Mutating a helical minibinder against a DUF1540 protein

The surface this binder covers, on a DUF1540 domain-containing protein from an unclassified Candidatus Epulonipiscium, is a patch of short strands and loops, with hydrophobic side chains flanked by charged ones. No binding was measured, so all structures and outcomes here are computed predictions.

The target sequence, possibly one domain of the full protein: MPRLICNVDTCGHHYDSLCGLNSIGITGSSATTDSETKCSNFITYAGASNSMTGGSLNLDVQCQAVNCTHNERQKCQADFISIAGINAFTESDTECSGFCPK

The starting binder, 74 residues long: SMVMNLKRAVREIILEYPEKDDARILLAQLDNATTEVEVLKVFARTLKTLAQKQGYNRPLTKSDMARITEAIQN

Computed backbone of the complex, before any changes:
Amino acid sequence: MPRLICNVDTCGHHYDSLCGLNSIGITGSSATTDSETKCSNFITYAGASNSMTGGSLNLDVQCQAVNCTHNERQKCQADFISIAGINAFTESDTECSGFCPK
Amino acid sequence: SMVMNLKRAVREIILEYPEKDDARILLAQLDNATTEVEVLKVFARTLKTLAQKQGYNRPLTKSDMARITEAIQN
């Protein structure tokens, strides 16, 4: 389970640089760059609260980006990743900054 | 210790990339951090500062991100 920090401050699951979920998904099965990866759990703040309990530093990360060196059987085995996308409006504005192409 | 190695790596990034006044604020926060999660939150704020204040069109290098991973492992 990687350590994960998240800067997607517009996401309903975001709390103080962490994610409040126990597990997230990263899409981008054909990705060759960070910008082609996306967090599939991004949610617009429409009735959700960013004041949920703080998340854990370590998260289970399911990942479709099979071109990433950290991907093993669609799970992220990195020690550390970050999710970028400050002021994201949609999940397309997010990315995994830990993506490392083969 | 892993926390001390992590603080050293984050300190080097703060000294290299943010502008001087922002770096001072981030370094003060780093000095007060005592746990792994607190240190990584300072790193998250460093990334946020670069994106918001410097019009960051050049992300940190993959070797800079690897610095954090190596500090965690050692």

At the start, binder helices 3 and 4 make the contacts. Their L40, F43, M65, I68 and I72 gather around target F80, while binder E36, K41 and K62 form salt bridges with target R3, D16 and D34, respectively. Each mutant is made from and compared with the parent, meaning the best design so far.

The K41Y, Q52I mutant is predicted to be strongly detrimental. Binder K41 on helix 3 lies against target D16 and L18 and pairs with the aspartate's charge, whereas tyrosine only grazes D16 and S17. Binder position 52 gives up a faint contact with target I86, and binder A44 loses its backbone hydrogen bond to target N7. The missing salt bridge is a plausible cause, though the two mutations are not separated.

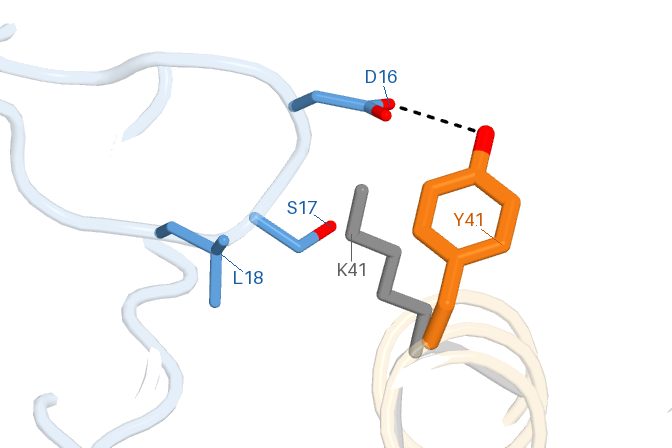
K41Y, with the old side chain gray, the new one orange, and target D16, S17 and L18 blue. These views use one predicted model apiece and draw its polar contacts as dashes; some don't hold up in repeat predictions, and the text doesn't count them.

Carrying L6I and N32E, the design is expected to bind more strongly than the parent. These positions sit on binder helices 1 and 2, and neither has a steady contact with the target before or after, so the contacts don't explain the gain. Both mutations are carried forward.

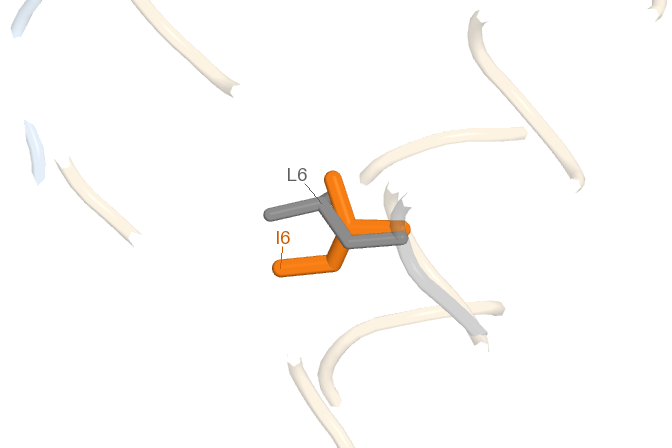
L6I on the binder, with no target residue near enough to draw.

With A66S and E70S in the binder, predicted binding holds about steady. Both are on helix 4, and neither the old side chains nor the serines engage the target, which fits the lack of effect. The parent stays as it is.

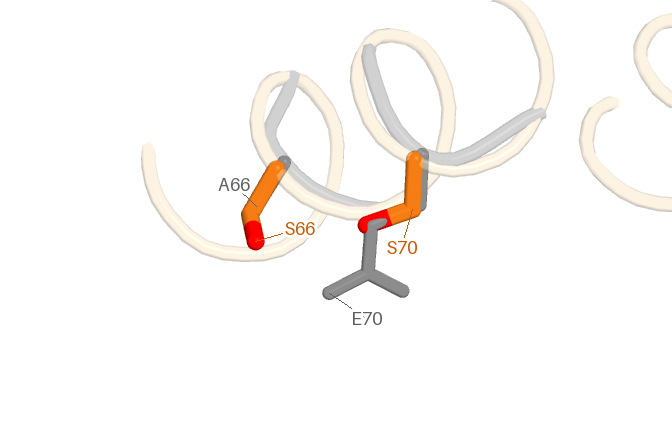
A66S and E70S on the binder, with no target residue within drawing range.

For the S63M, E70S mutant, the computed verdict is beneficial. Again, neither helix 4 position makes a lasting target contact, so the interface offers no explanation. E70S also appears in the preceding neutral pair, which hints at S63M, but the methionine is not tested alone. The new parent keeps both.

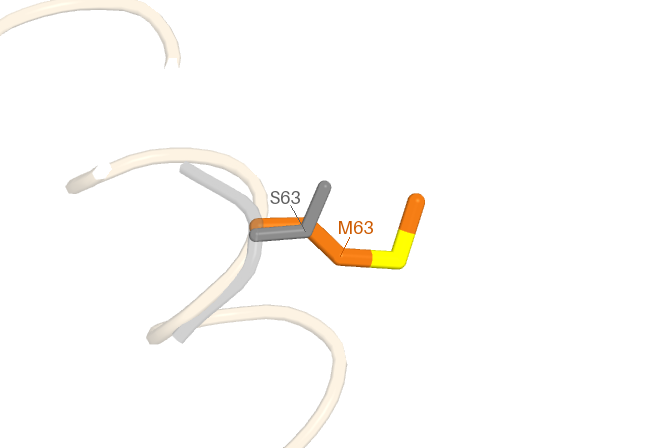
S63M on the binder, with no target residue close enough to show.

With A44M and L47E, the design is predicted to bind far more weakly than the parent. Binder A44 on helix 3 rests on target I5 and makes the backbone hydrogen bond to N7. Methionine reaches target I5, C6, N7 and S82 but loses that bond, and neighbouring binder F43 comes off I5. Binder L47 lightly touches target I5, N7 and S82, while glutamate brushes only N7. Crowding at a close approach, an unpaired charge, or both could be responsible.

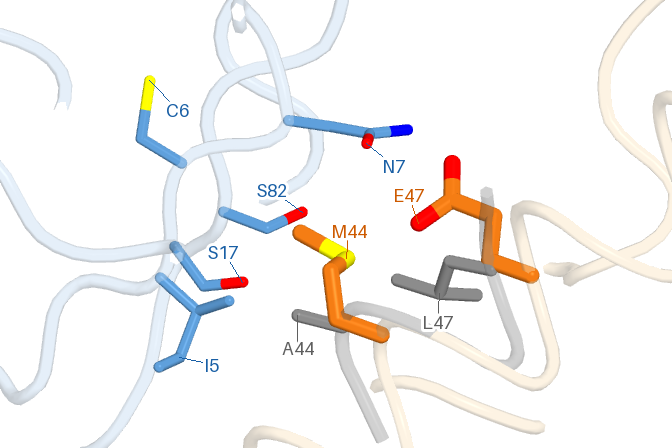
A44M and L47E beside target I5, C6, N7, S17 and S82.

Modelled binding worsens sharply with A44M and T61I. Binder position 61 on helix 4 only skims target S97 with either side chain. Binder M44 again touches target I5 and N7 without the backbone hydrogen bond, and binder F43 again leaves I5. Seeing the same disruption twice suggests that position 44 needs to be small, even though each mutant carries a second change.

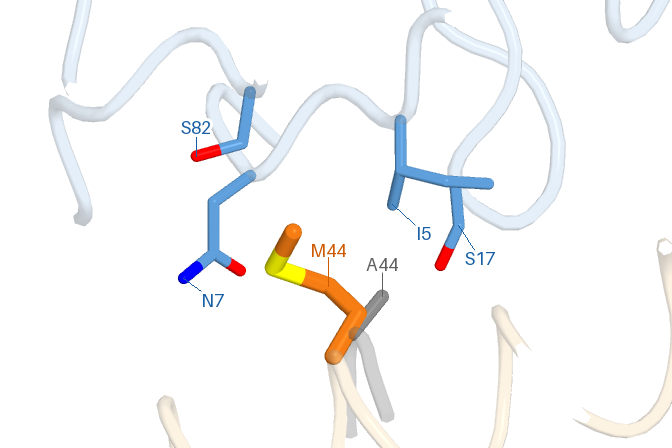
A44M among target I5, N7, S17 and S82.

The prediction for L40Y with K62I is highly unfavorable. On binder helix 3, tyrosine keeps the leucine's contacts with target R3, L57 and F80 and adds I5, which binder F43 loses. On helix 4, isoleucine gives up both the lysine's salt bridge to target D34 and its hydrogen bond to the backbone of target F99. Losing those polar links probably hurts, and the larger ring may also disturb its neighbours.

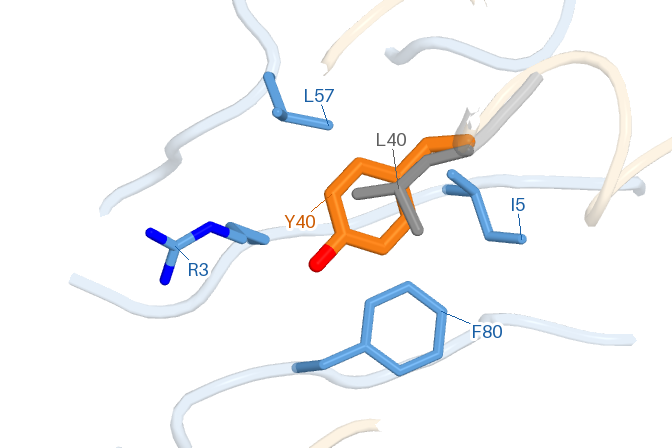
L40Y with target R3, I5, L57 and F80.

Carrying K48L alone, the binder is expected to be much weaker than the parent. In the parent, this helix 3 lysine forms a salt bridge with target D9 and leans on target I86. The mutant cannot be placed reliably on the target, so its contacts are unknown. Leucine offers hydrocarbon but no charge, which suggests that the lysine's charged tip matters here.

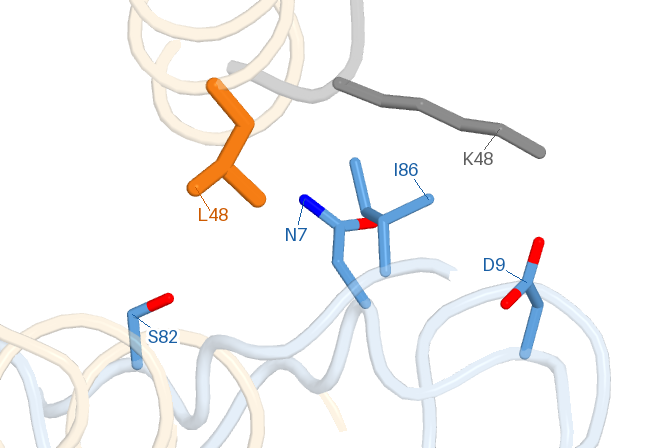
K48L, with the mutant laid onto the parent's pose, near target N7, D9, S82 and I86.

With Q52M and I68L, computed binding drops steeply. Binder position 52 on helix 3 still just brushes target I86, and position 68 on helix 4 still sits against target F80, so the contacts don't account for the loss. Isoleucine and leucine branch differently, which might alter the fit against the ring, but that is a guess.

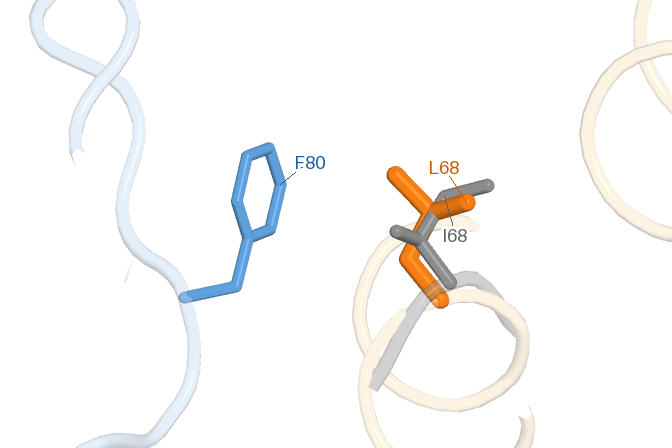
I68L next to target F80.

The F43A, R58K mutant comes out as very damaging in the prediction. Binder F43 on helix 3 spans target I5 and F80, and binder R58 on helix 4 lies against target D34 while pairing with E95. Neither replacement holds a steady contact, even though lysine keeps the charge. Binder A44 also loses target I5 and N7, and binder K48 loses its bridge to D9, suggesting a wider loosening of the interface.

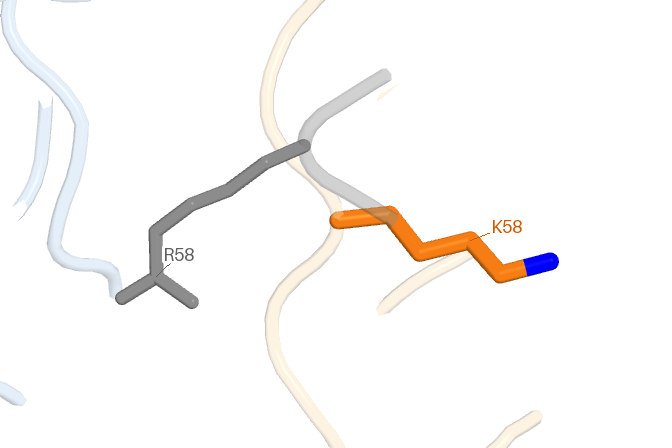
R58K, with the parent laid onto the mutant's pose and no target residue near enough to draw.

With E36F and I72N, the design is modelled as a far weaker binder than the parent. Binder E36 on helix 3 pairs with target R3 and touches target L57, while binder I72 on helix 4 covers R3 and F80. The mutant has no dependable bound arrangement to inspect. It removes a charge partner and makes a hydrophobic contact polar, and either could be costly.

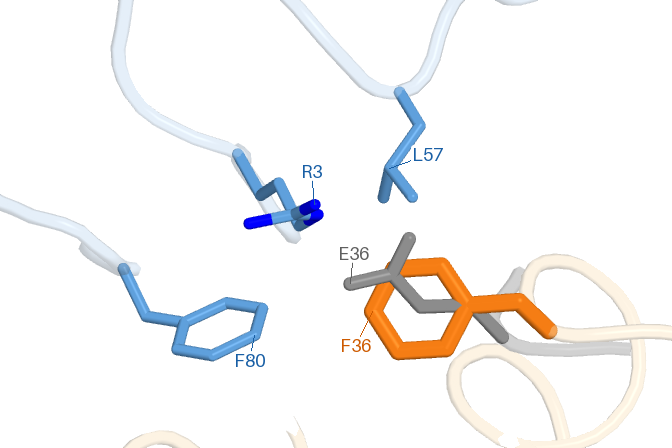
E36F with target R3, L57 and F80.

Predicted binding improves with D64L in the binder. This helix 4 position has no steady target contact as either aspartate or leucine, but binder Q52 now settles against target I86. The effect is presumably indirect, perhaps because leucine favors a helix more than aspartate does, or because it removes a negative charge from a binder facing several acidic residues. D64L joins the parent.

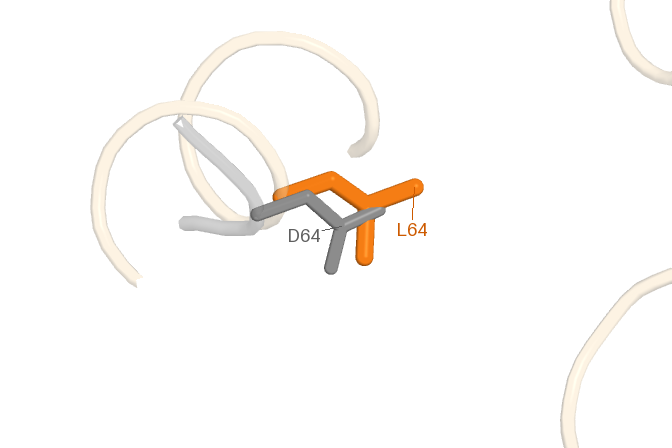
D64L on the binder, with no target residue within drawing range.

For R58M with K62N, the computed verdict is detrimental. Binder M58 lies against target A84, E95 and S97 but cannot replace the arginine's salt bridge to E95. Binder N62 hydrogen bonds to target D34, giving up the salt bridge there and the bond to the F99 backbone. Both helix 4 positions still touch the target, so this acidic edge seems to prefer positively charged partners.

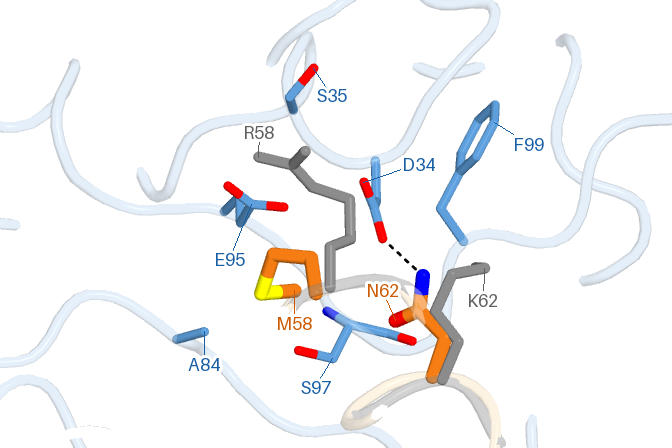
R58M and K62N with target D34, S35, A84, E95, S97 and F99.

Carrying Y56H and Q73R, the design is expected to bind about as well as the parent. In the binder loop, histidine keeps the tyrosine's hydrogen bond to target E95 but not its packing against A84 and E95. On helix 4, arginine turns a hydrogen bond with target D79 into a salt bridge. A loss and a gain may cancel, or both may be minor, and neither mutation is kept.

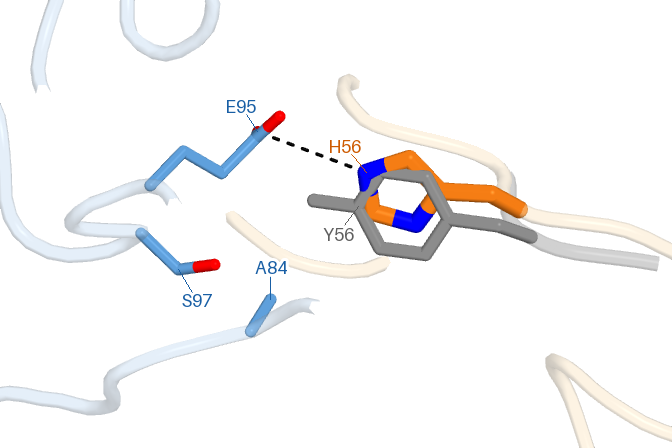
Y56H near target A84, E95 and S97.

With K41D and F43M on binder helix 3, modelled binding worsens. Aspartate hydrogen bonds to target S17, but it abandons D16 and L18 and puts a negative charge where target D16 had a positive partner. Methionine only grazes target I5 and no longer reaches F80. Either loss could explain the result, and both echo the earlier mutants at these positions.

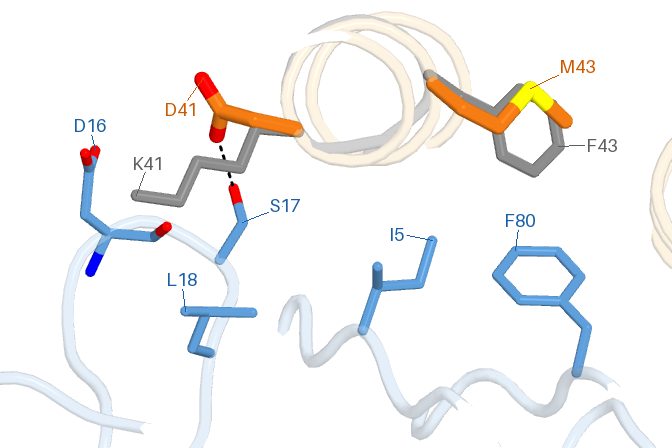
K41D and F43M with target I5, D16, S17, L18 and F80.

The R45M, K62P mutant is predicted to be harmful. Binder R45 on helix 3 forms a salt bridge with target D16, while methionine finds no steady contact. Proline at binder position 62 barely reaches target D34 and S97, and it may also distort helix 4. Binder Y56 loses its hold on target A84 and E95 as well. Once more, removing positive partners for acidic residues is a likely contributor.

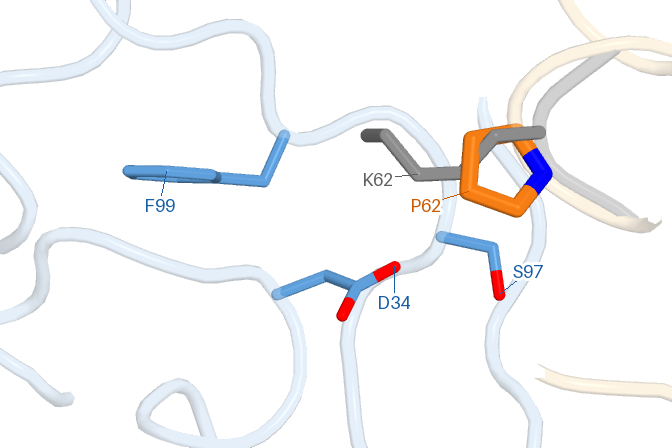
K62P beside target D34, S97 and F99.

With V37I, the design's expected binding is much the same as the parent's. This helix 3 residue rests on target L57 either way, so the extra carbon appears to be tolerated without adding anything. The parent keeps valine.

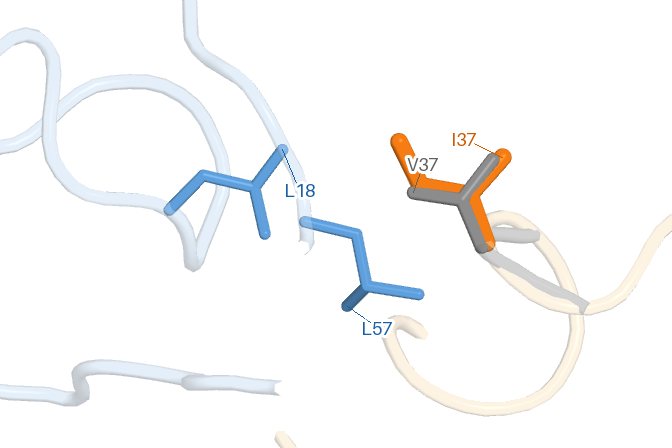
V37I with target L18 and L57.

Computed binding declines with F43Y and I72A. Tyrosine on binder helix 3 retains the ring's contacts with target I5 and F80, but alanine on helix 4 no longer reaches target R3 or F80. The lost hydrophobic cover is the more visible explanation, although a cost from the added hydroxyl can't be excluded.

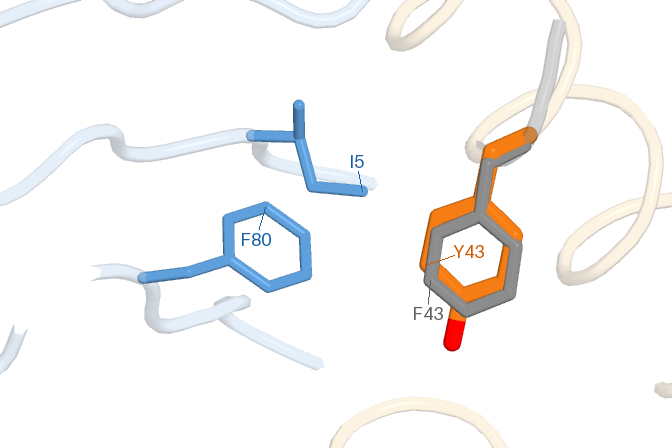
F43Y against target I5 and F80.

The best design overall carries L6I, N32E, S63M, D64L and E70S, and it is predicted to bind far better than the start. Its sequence: SMVMNIKRAVREIILEYPEKDDARILLAQLDEATTEVEVLKVFARTLKTLAQKQGYNRPLTKMLMARITSAIQN

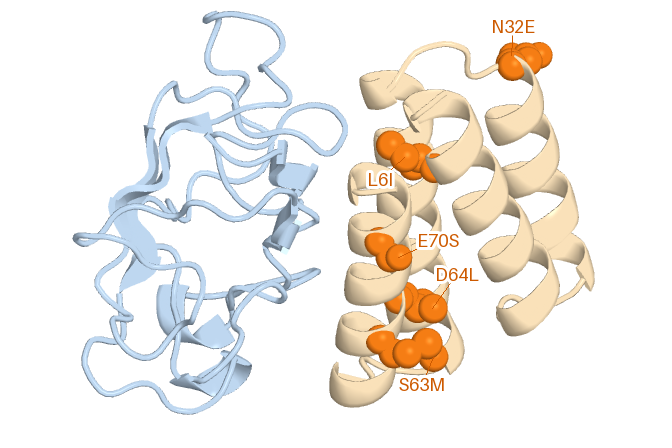
The whole final complex, with the target pale blue, the binder pale orange and the side chains that differ from the start as orange spheres.

Against this target, the predictions favor a hydrophobic centre in which binder L40, F43, M65, I68 and I72 surround target F80, with an aromatic ring at 43 and a small residue at 44 against target I5. Around it they favor complementary charges: an acid at binder 36 for target R3, and basic side chains at binder 41 and 45 for target D16, at 48 for D9, at 58 for E95 and at 62 for D34. Of these, only K48 is tested alone, so the rest are inferred from contacts and paired mutations. Binder positions 37, 56 and 73 appear to tolerate replacements that keep a contact with target L57, E95 and D79, respectively.

The predictions argue against neutralizing or reversing those charges, adding bulk at binder 40 or 44, or shrinking 43 or 72. Every retained mutation lies at a position with no steady target contact, so what they favor is preserving the contact face and varying the helical positions around it.